Biochemist: The target is a DUF2325 domain-containing protein from Fusobacteriaceae, possibly just one domain of it.

Target sequence: MIAIIGGIKGIEREYKNLMDEYNLRCRIYNKTCPSFQKKIKNCEACILFTNTVSHKLSLSCTKICKKNNIKLIRVHSSSLNKLKESLCEICKGCS

Starting nanobody: EVQLVESGGGVVQPGGSLRLSCVASRITGGIFAMAWYRQTPGNQRDWLATIISGIGTNYADSVKGRFTVSRDNAKNTVYLQMNSLRPEDTALYYCRDTLNGYWGQGTLVTVSS

The predicted pose of the binder on its target:
């Protein structure tokens, strides 16, 4: 399971559909919650959309990933096209 | 700094099989995504297969059904099992950490009678 941190509100289904094309299951987190660390500590990786996430959420995500040796992938745009470019590079060797 | 070392290349007859290994060292938190590529002289590196930690695998159409990628988490090693080899599979084979962009130095596979 991959945690997606931030992103454009209202297009969560489109993010999930894109992740499914690469056989990746995901959960989307737009804000911190009381059990945030428990929810993401067993993820294989976190995708952090740096342009749409609060500083507090970004710091929290970064600390949890470092503490638990979770791969942190920083994506500077929350667009579907940018997520697709990143996934293609990681999963299918697109160039 | 991640270091990737491929091994297992060699000379094999058409129809034969070969297993390549890619050992990753100095990697934090294990391997998330590892891919195999190959290159013939004068051409770009061609993507063959990717394995993604705990999730699955993707294959190029040219090798689907003949090549299988797998991993051994305890050894930080990724394998490429190549079956039904053909002369056109002759190439230098590379592994790549696709998250971090690191390449190995390659291992040569020659398929000839």
């Amino acid at each position: 399971m991959i945690a997606i941190i931030g992103g454009i509100k209202g297009i969560e289904r489109e993010y999930k559909n894109l992740m499914d094309e690469y056989n990746l299951r995901c959960r989307i987190y737009n804000k911190t919650c009381p059990s945030f660390q428990k929810k993401i500590k067993n993820c294989e990786a976190c995708i952090l959309f740096t342009n749409t996430v609060s500083h507090k959420l970004s710091l929290s995500c970064t600390k949890i990933c470092k503490k638990n040796n979770i791969k942190l992938i920083r994506v500077h745009s929350s667009s579907l096209n940018k997520l697709k470019e990143s996934l293609c590079e990681i999963c299918k060797g697109c160039s | 700094e991640v270091q990737l070392v491929e091994s297992g290349g060699g000379v094999v007859q058409p129809g034969g099989s070969l297993r390549l290994s890619c050992v990753a060292s100095r990697i934090t938190g294990g391997i998330f995504a590892m891919a195999w590529y190959r290159q013939t002289p004068g051409n770009q590196r061609d993507w063959l297969a990717t394995i993604i930690s705990g999730i699955g695998t993707n294959y190029a159409d040219s090798v689907k059904g003949r090549f299988t990628v797998s991993r051994d988490n305890a050894k930080n090693t990724v394998y490429l099992q190549m079956n039904s080899l053909r002369p056109e599979d002759t190439a230098l084979y590379y592994c790549r950490d696709t998250l971090n962009g690191y390449w190995g130095q390659g291992t040569l596979v020659t398929v000839s009678s």

Structural biologist: The structures and outcomes we discuss are computed predictions, plausible but unverified by measurement.

Biochemist: Numbering sequentially along each chain, the first design changes the binder's T to W at position 98, in CDR3. What happens?

Structural biologist: T98 packs against the target's I90 and hydrogen-bonds to its backbone. The mutation is predicted to be deleterious, and the binder has no reliable placement. Tryptophan lacks the hydroxyl and may be too bulky here.

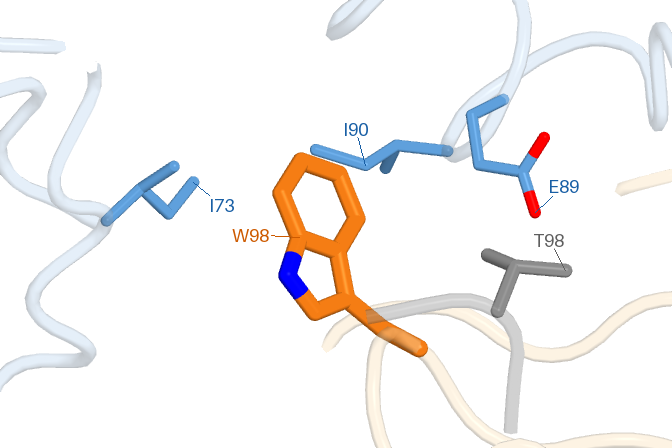
T to W at position 98 near target I73, E89 and I90, with the old side chain gray, the new one orange and target residues blue. These views use one predicted model apiece and draw its polar contacts as dashes; some don't hold up in repeat predictions, and the text doesn't count them.

Biochemist: What about L to R at position 99?

Structural biologist: L99 rests against the target's K71, I73 and I90. The modelled interface deteriorates, leaving the docking uncertain. A positive charge probably suits neither the hydrophobic isoleucines nor the neighboring lysine.

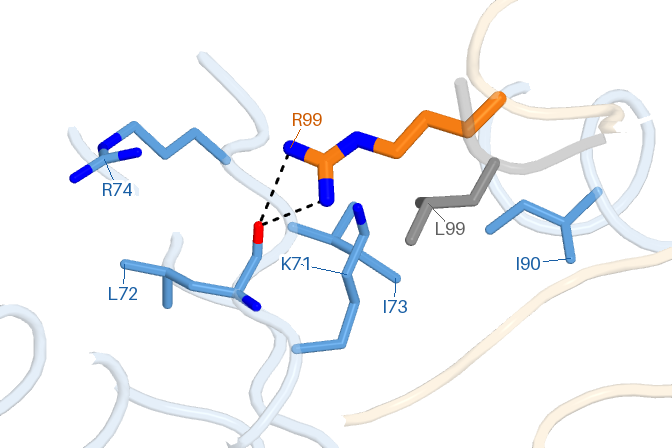
L to R at position 99, with target K71, I73, R74 and I90.

Biochemist: And T to H at position 28, T to V at 98 and L to Y at 99?

Structural biologist: T28, in CDR1, hydrogen-bonds through its backbone to the target's K71, while T98 and L99 both touch its I90. The combination is computed to be unfavorable, with no dependable new contacts. Valine cannot make threonine's hydrogen bond, but any of the mutations could be responsible.

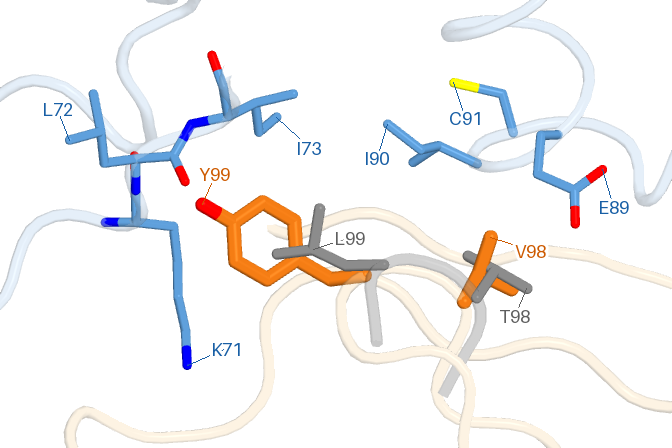
T to V at position 98 and L to Y at 99, with target K71, I73 and I90.

Biochemist: Suppose we take T to I at position 50, S to T at 53 and T to S at 98?

Structural biologist: In CDR2, T50 packs against the target's C91 and hydrogen-bonds to its backbone, and S53 grazes its E44. T98 bonds to target I90. This is predicted to be deleterious, and no clear arrangement emerges. Losing the hydroxyl at 50 may contribute, though that mutation isn't isolated.

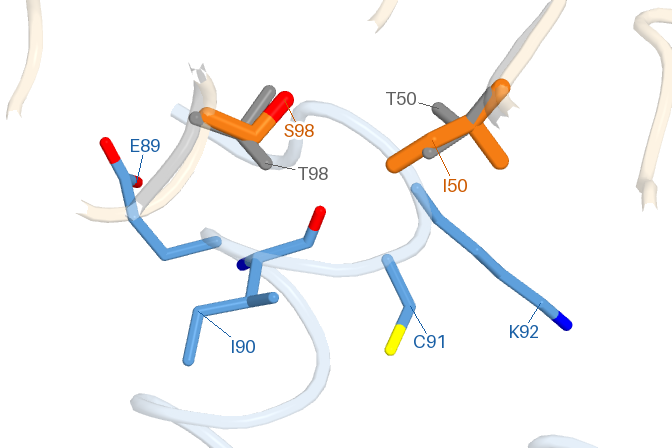
T to I at position 50 and T to S at 98, with target I90, C91 and K92.

Biochemist: How about G to D at position 29, T to R at 98 and L to Q at 99?

Structural biologist: G29 only brushes the target's N69 and K71, while T98 and L99 cover its I90. The modelled interface deteriorates, and the binder's placement is unclear. Long polar side chains may be poor partners for that hydrophobic spot.

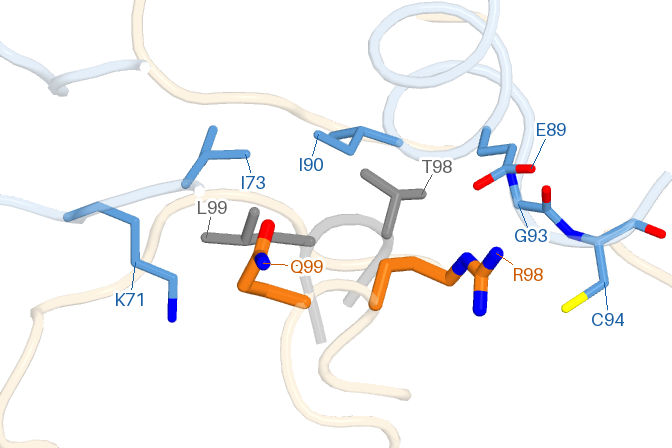
T to R at position 98 and L to Q at 99, with target K71, I73 and I90.

Biochemist: What does A to V at position 33 do?

Structural biologist: A33, in CDR1, has a faint contact with the target's I90. Valine is computed to be unfavorable and gives no trustworthy complex. Perhaps there is little room for a branched side chain.

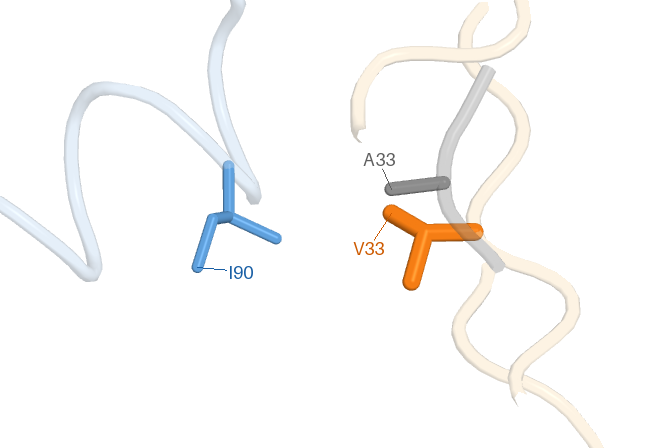
A to V at position 33, with target I90.

Biochemist: And I to F at position 27, A to G at 33 and N to Q at 58?

Structural biologist: I27 and A33 skim the target's K71 and I90, respectively. N58, in CDR2, hydrogen-bonds to the backbone of target C91 and packs against K92. The set is predicted to be deleterious. Without a dependable structure, the contacts can't tell us why.

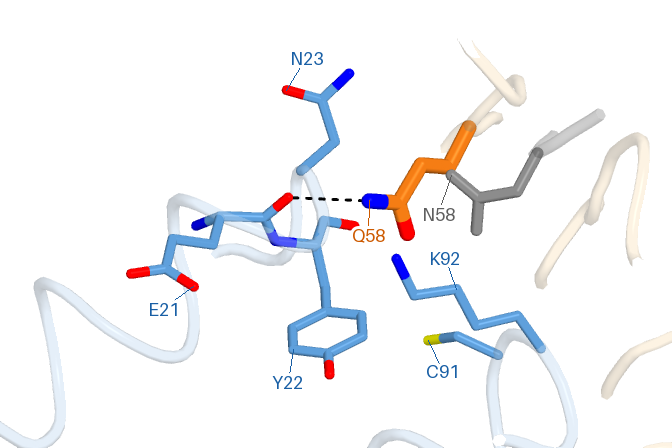
N to Q at position 58, with target Y22, C91 and K92.

Biochemist: What about G to Y at position 29, N to L at 58 and L to P at 99?

Structural biologist: G29 lightly touches the target's N69 and K71, N58 bonds to its C91, and L99 contacts its K71, I73 and I90. The modelled interface improves, making this the baseline.

L58 now packs against the target's Y22, Y29 finds no consistent partner, and P99 just reaches target I90. The binder's framework Y37 gains a hydrogen bond to the target's K92 backbone, although G30's bond to target K71 and some packing by W47 and T98 disappear. Leucine suits an aromatic neighbor and proline may stiffen CDR3, but neither can be credited separately.

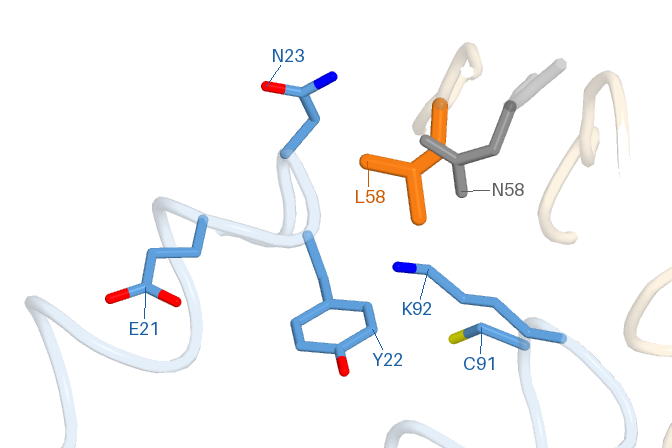
N to L at position 58, with target Y22, C91 and K92.

Biochemist: From there, S to V at position 53 and P to V at 99?

Structural biologist: In this baseline, S53 lies against the target's E44 and P99 grazes its I90. The pair is computed to be strongly unfavorable, with the docking unresolved. Valine may be a poor neighbor for glutamate, or CDR3 may miss proline's rigidity.

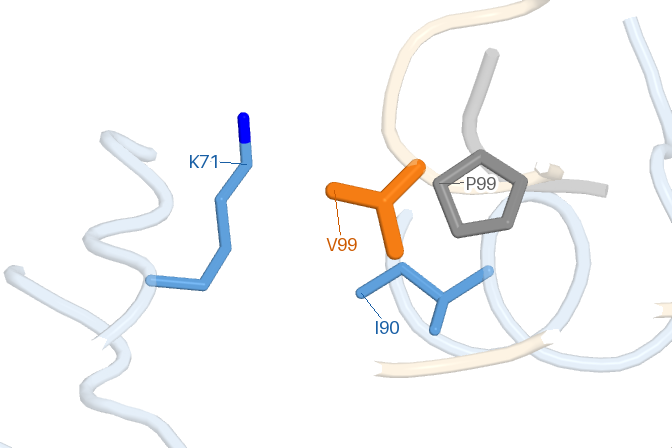
P to V at position 99, with target K71 and I90.

Biochemist: What about T to S at position 98 by itself?

Structural biologist: T98 still bonds to the target's I90 backbone and now packs against its C91. Serine is predicted to be deleterious, yielding no reliable placement. It keeps the hydroxyl, so that group alone is apparently insufficient.

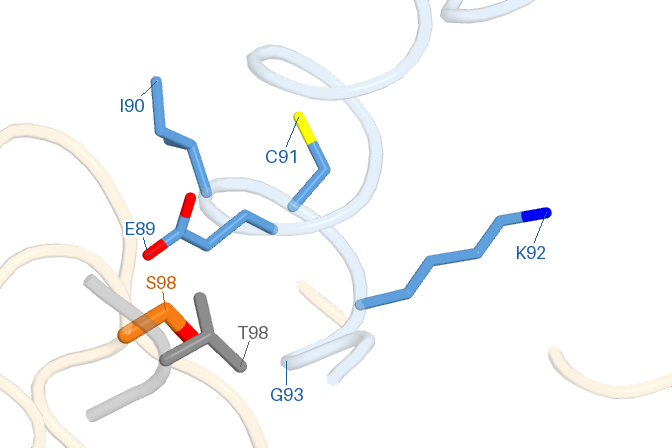
T to S at position 98, with target I90, C91 and K92.

Biochemist: And I to T at position 52 with T to A at 98?

Structural biologist: I52, in CDR2, touches the target's L24 and C91, and T98 touches its I90 and C91. Together the mutations are predicted to be beneficial and become the baseline.

T52 retains target L24, while A98 gives up the hydrogen bond and packs against target C91 and K92. The binder's F32 trades target K71 for E44, and I55 leaves E44. New hydrogen bonds join binder G54 to target E44 and binder N100 to target K71. The smaller side chains may let the loops settle differently, though their effects can't be separated.

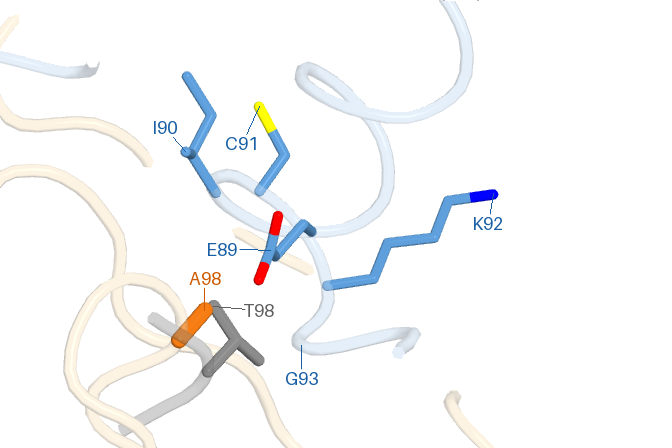
T to A at position 98, with target I90, C91 and K92.

Biochemist: How about F to Y at position 32, L to D at 58 and P to N at 99?

Structural biologist: F32, in CDR1, nestles among the target's I2, L24, E44, A45, I90 and C91. L58 touches target Y22, and P99 now rests on target K71 and I90. The modelled interface deteriorates sharply, with no convincing arrangement. Each mutation adds polarity to a largely nonpolar contact, which could explain it.

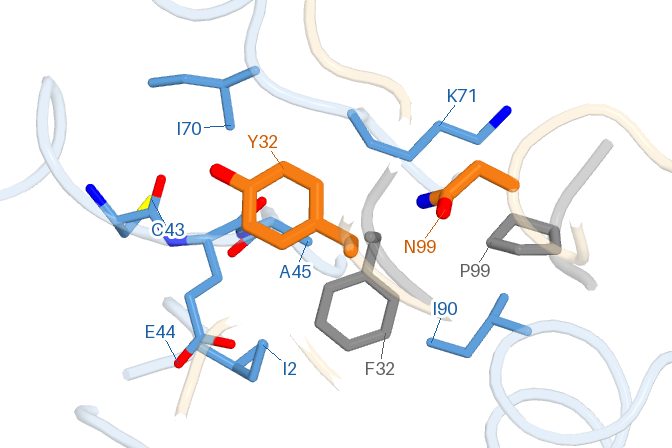
F to Y at position 32 and P to N at 99, with target I2, A45, K71 and I90.

Biochemist: And T to Q at position 50 with S to V at 53?

Structural biologist: T50 keeps its hydrogen bond to the target's C91, and S53 lightly touches its E44. This is computed to be strongly unfavorable, and the docking becomes uncertain. Glutamine may be too long for that bond, although valine at 53 also appeared in an earlier large setback.

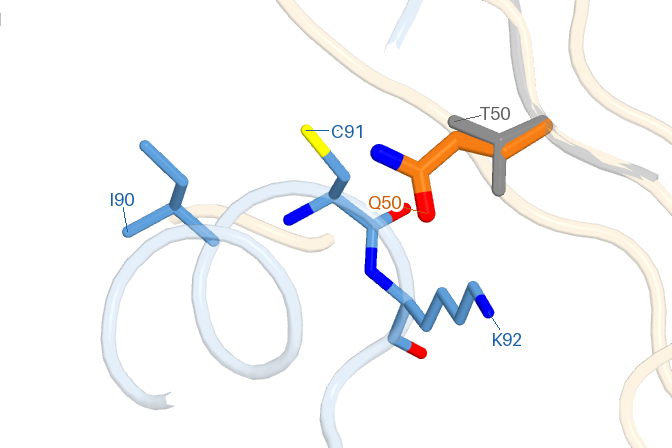
T to Q at position 50, with target I90, C91 and K92.

Biochemist: What happens with I to H at position 55?

Structural biologist: I55, in CDR2, has no consistent target contact in this baseline. Histidine is predicted to be strongly beneficial and is carried forward.

H55 only brushes the target's N23. Elsewhere, binder T28 gains a hydrogen bond to target N69, T52 bonds to the target's Y22 backbone, and F32 reaches target I73. Backbone bonds from binder G54 to target E44 and binder T57 to target N23 are lost. Histidine's own contact hardly explains the gain, so replacing an unpartnered hydrophobic residue may help the loops reseat.

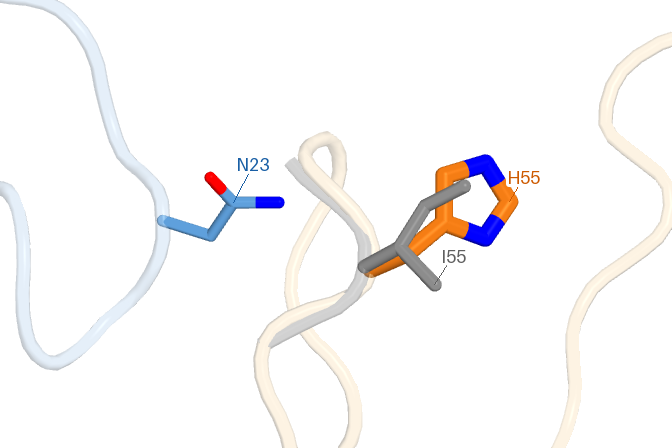
I to H at position 55, with target N23.

Biochemist: What about F to I at position 32, H to Q at 55 and R to N at 96?

Structural biologist: F32 contacts the target's I2, L24, E44, A45, I73 and I90, and H55 skims its N23. R96, in CDR3, packs against target G93 and bonds to its backbone. The modelled interface deteriorates markedly.

I32 loses target L24 and I73, N96 has no stable partner, and Q55 still grazes target N23. Hydrogen bonds from binder T28 to target N69 and binder G54 to target N23 also vanish. Shorter reach at 32 and 96 is a plausible cause.

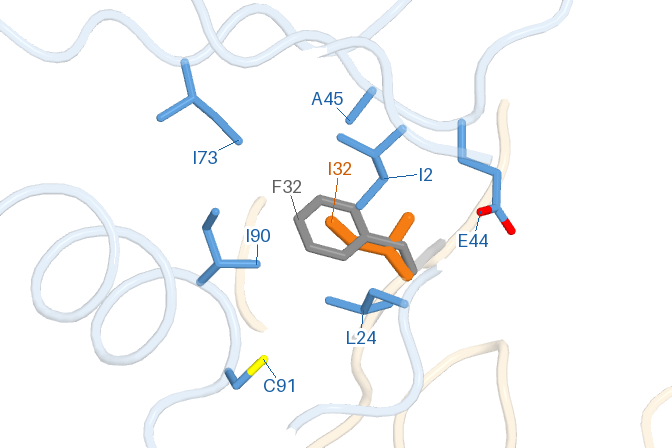
F to I at position 32, with target I2, L24, I73 and I90.

Biochemist: And Y to G at position 29, T to I at 52 and A to T at 98?

Structural biologist: Y29 now leans on the target's N69. T52 bonds to target Y22 and packs against it and L24, while A98 touches target C91 and K92. Restoring the starting residues is computed to be strongly unfavorable.

T98 regains its bond to target I90, and I52 touches target L24 and C91 but loses Y22. G29 hardly reaches target N69. Despite some new contacts elsewhere, hydrogen bonds from binder T28 to target N69 and binder S53 to target E44 disappear. Recovering old contacts seems not to compensate for disrupting the newer network.

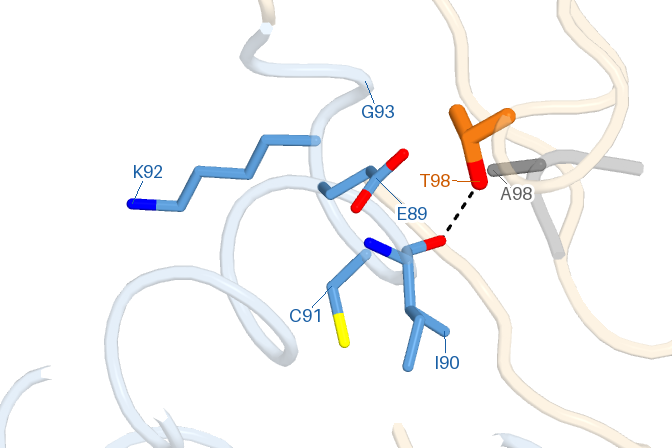
A to T at position 98, with target I90, C91 and K92.

Biochemist: Which design is best overall?

Structural biologist: The one carrying Y29, T52, H55, L58, A98 and P99. Its modelled interface is far better than the starting one, though predicted with only moderate confidence.

Final sequence: EVQLVESGGGVVQPGGSLRLSCVASRITYGIFAMAWYRQTPGNQRDWLATITSGHGTLYADSVKGRFTVSRDNAKNTVYLQMNSLRPEDTALYYCRDAPNGYWGQGTLVTVSS

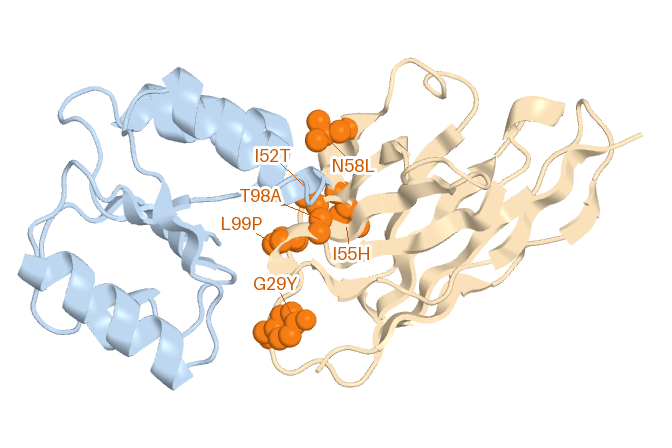
The whole final complex, with the target pale blue, the binder pale orange and side chains that differ from the start as orange spheres.

Biochemist: So what does this target want from a binder?

Structural biologist: The predictions favor a nonpolar center, with F32 spanning the target's I2, L24, A45, I73 and I90. Compact A33, A98 and P99 fit against the target's I90 to K92 stretch, and hydrophobic L58 meets its Y22.

Around that, they favor hydrogen bonds to the target's backbone, from Y37 to K92, T50 to C91, T52 to Y22 and long-reaching R96 to G93. Small hydroxyl side chains at 28 and 53 suit the target's N69 and E44, and histidine is preferred to isoleucine at 55.

They argue against valine at 33, tryptophan or serine at 98, and arginine at 99. More tentatively, since these mutations come only in combinations, they discourage replacing F32, T50, S53 or R96, or putting a charge at 58.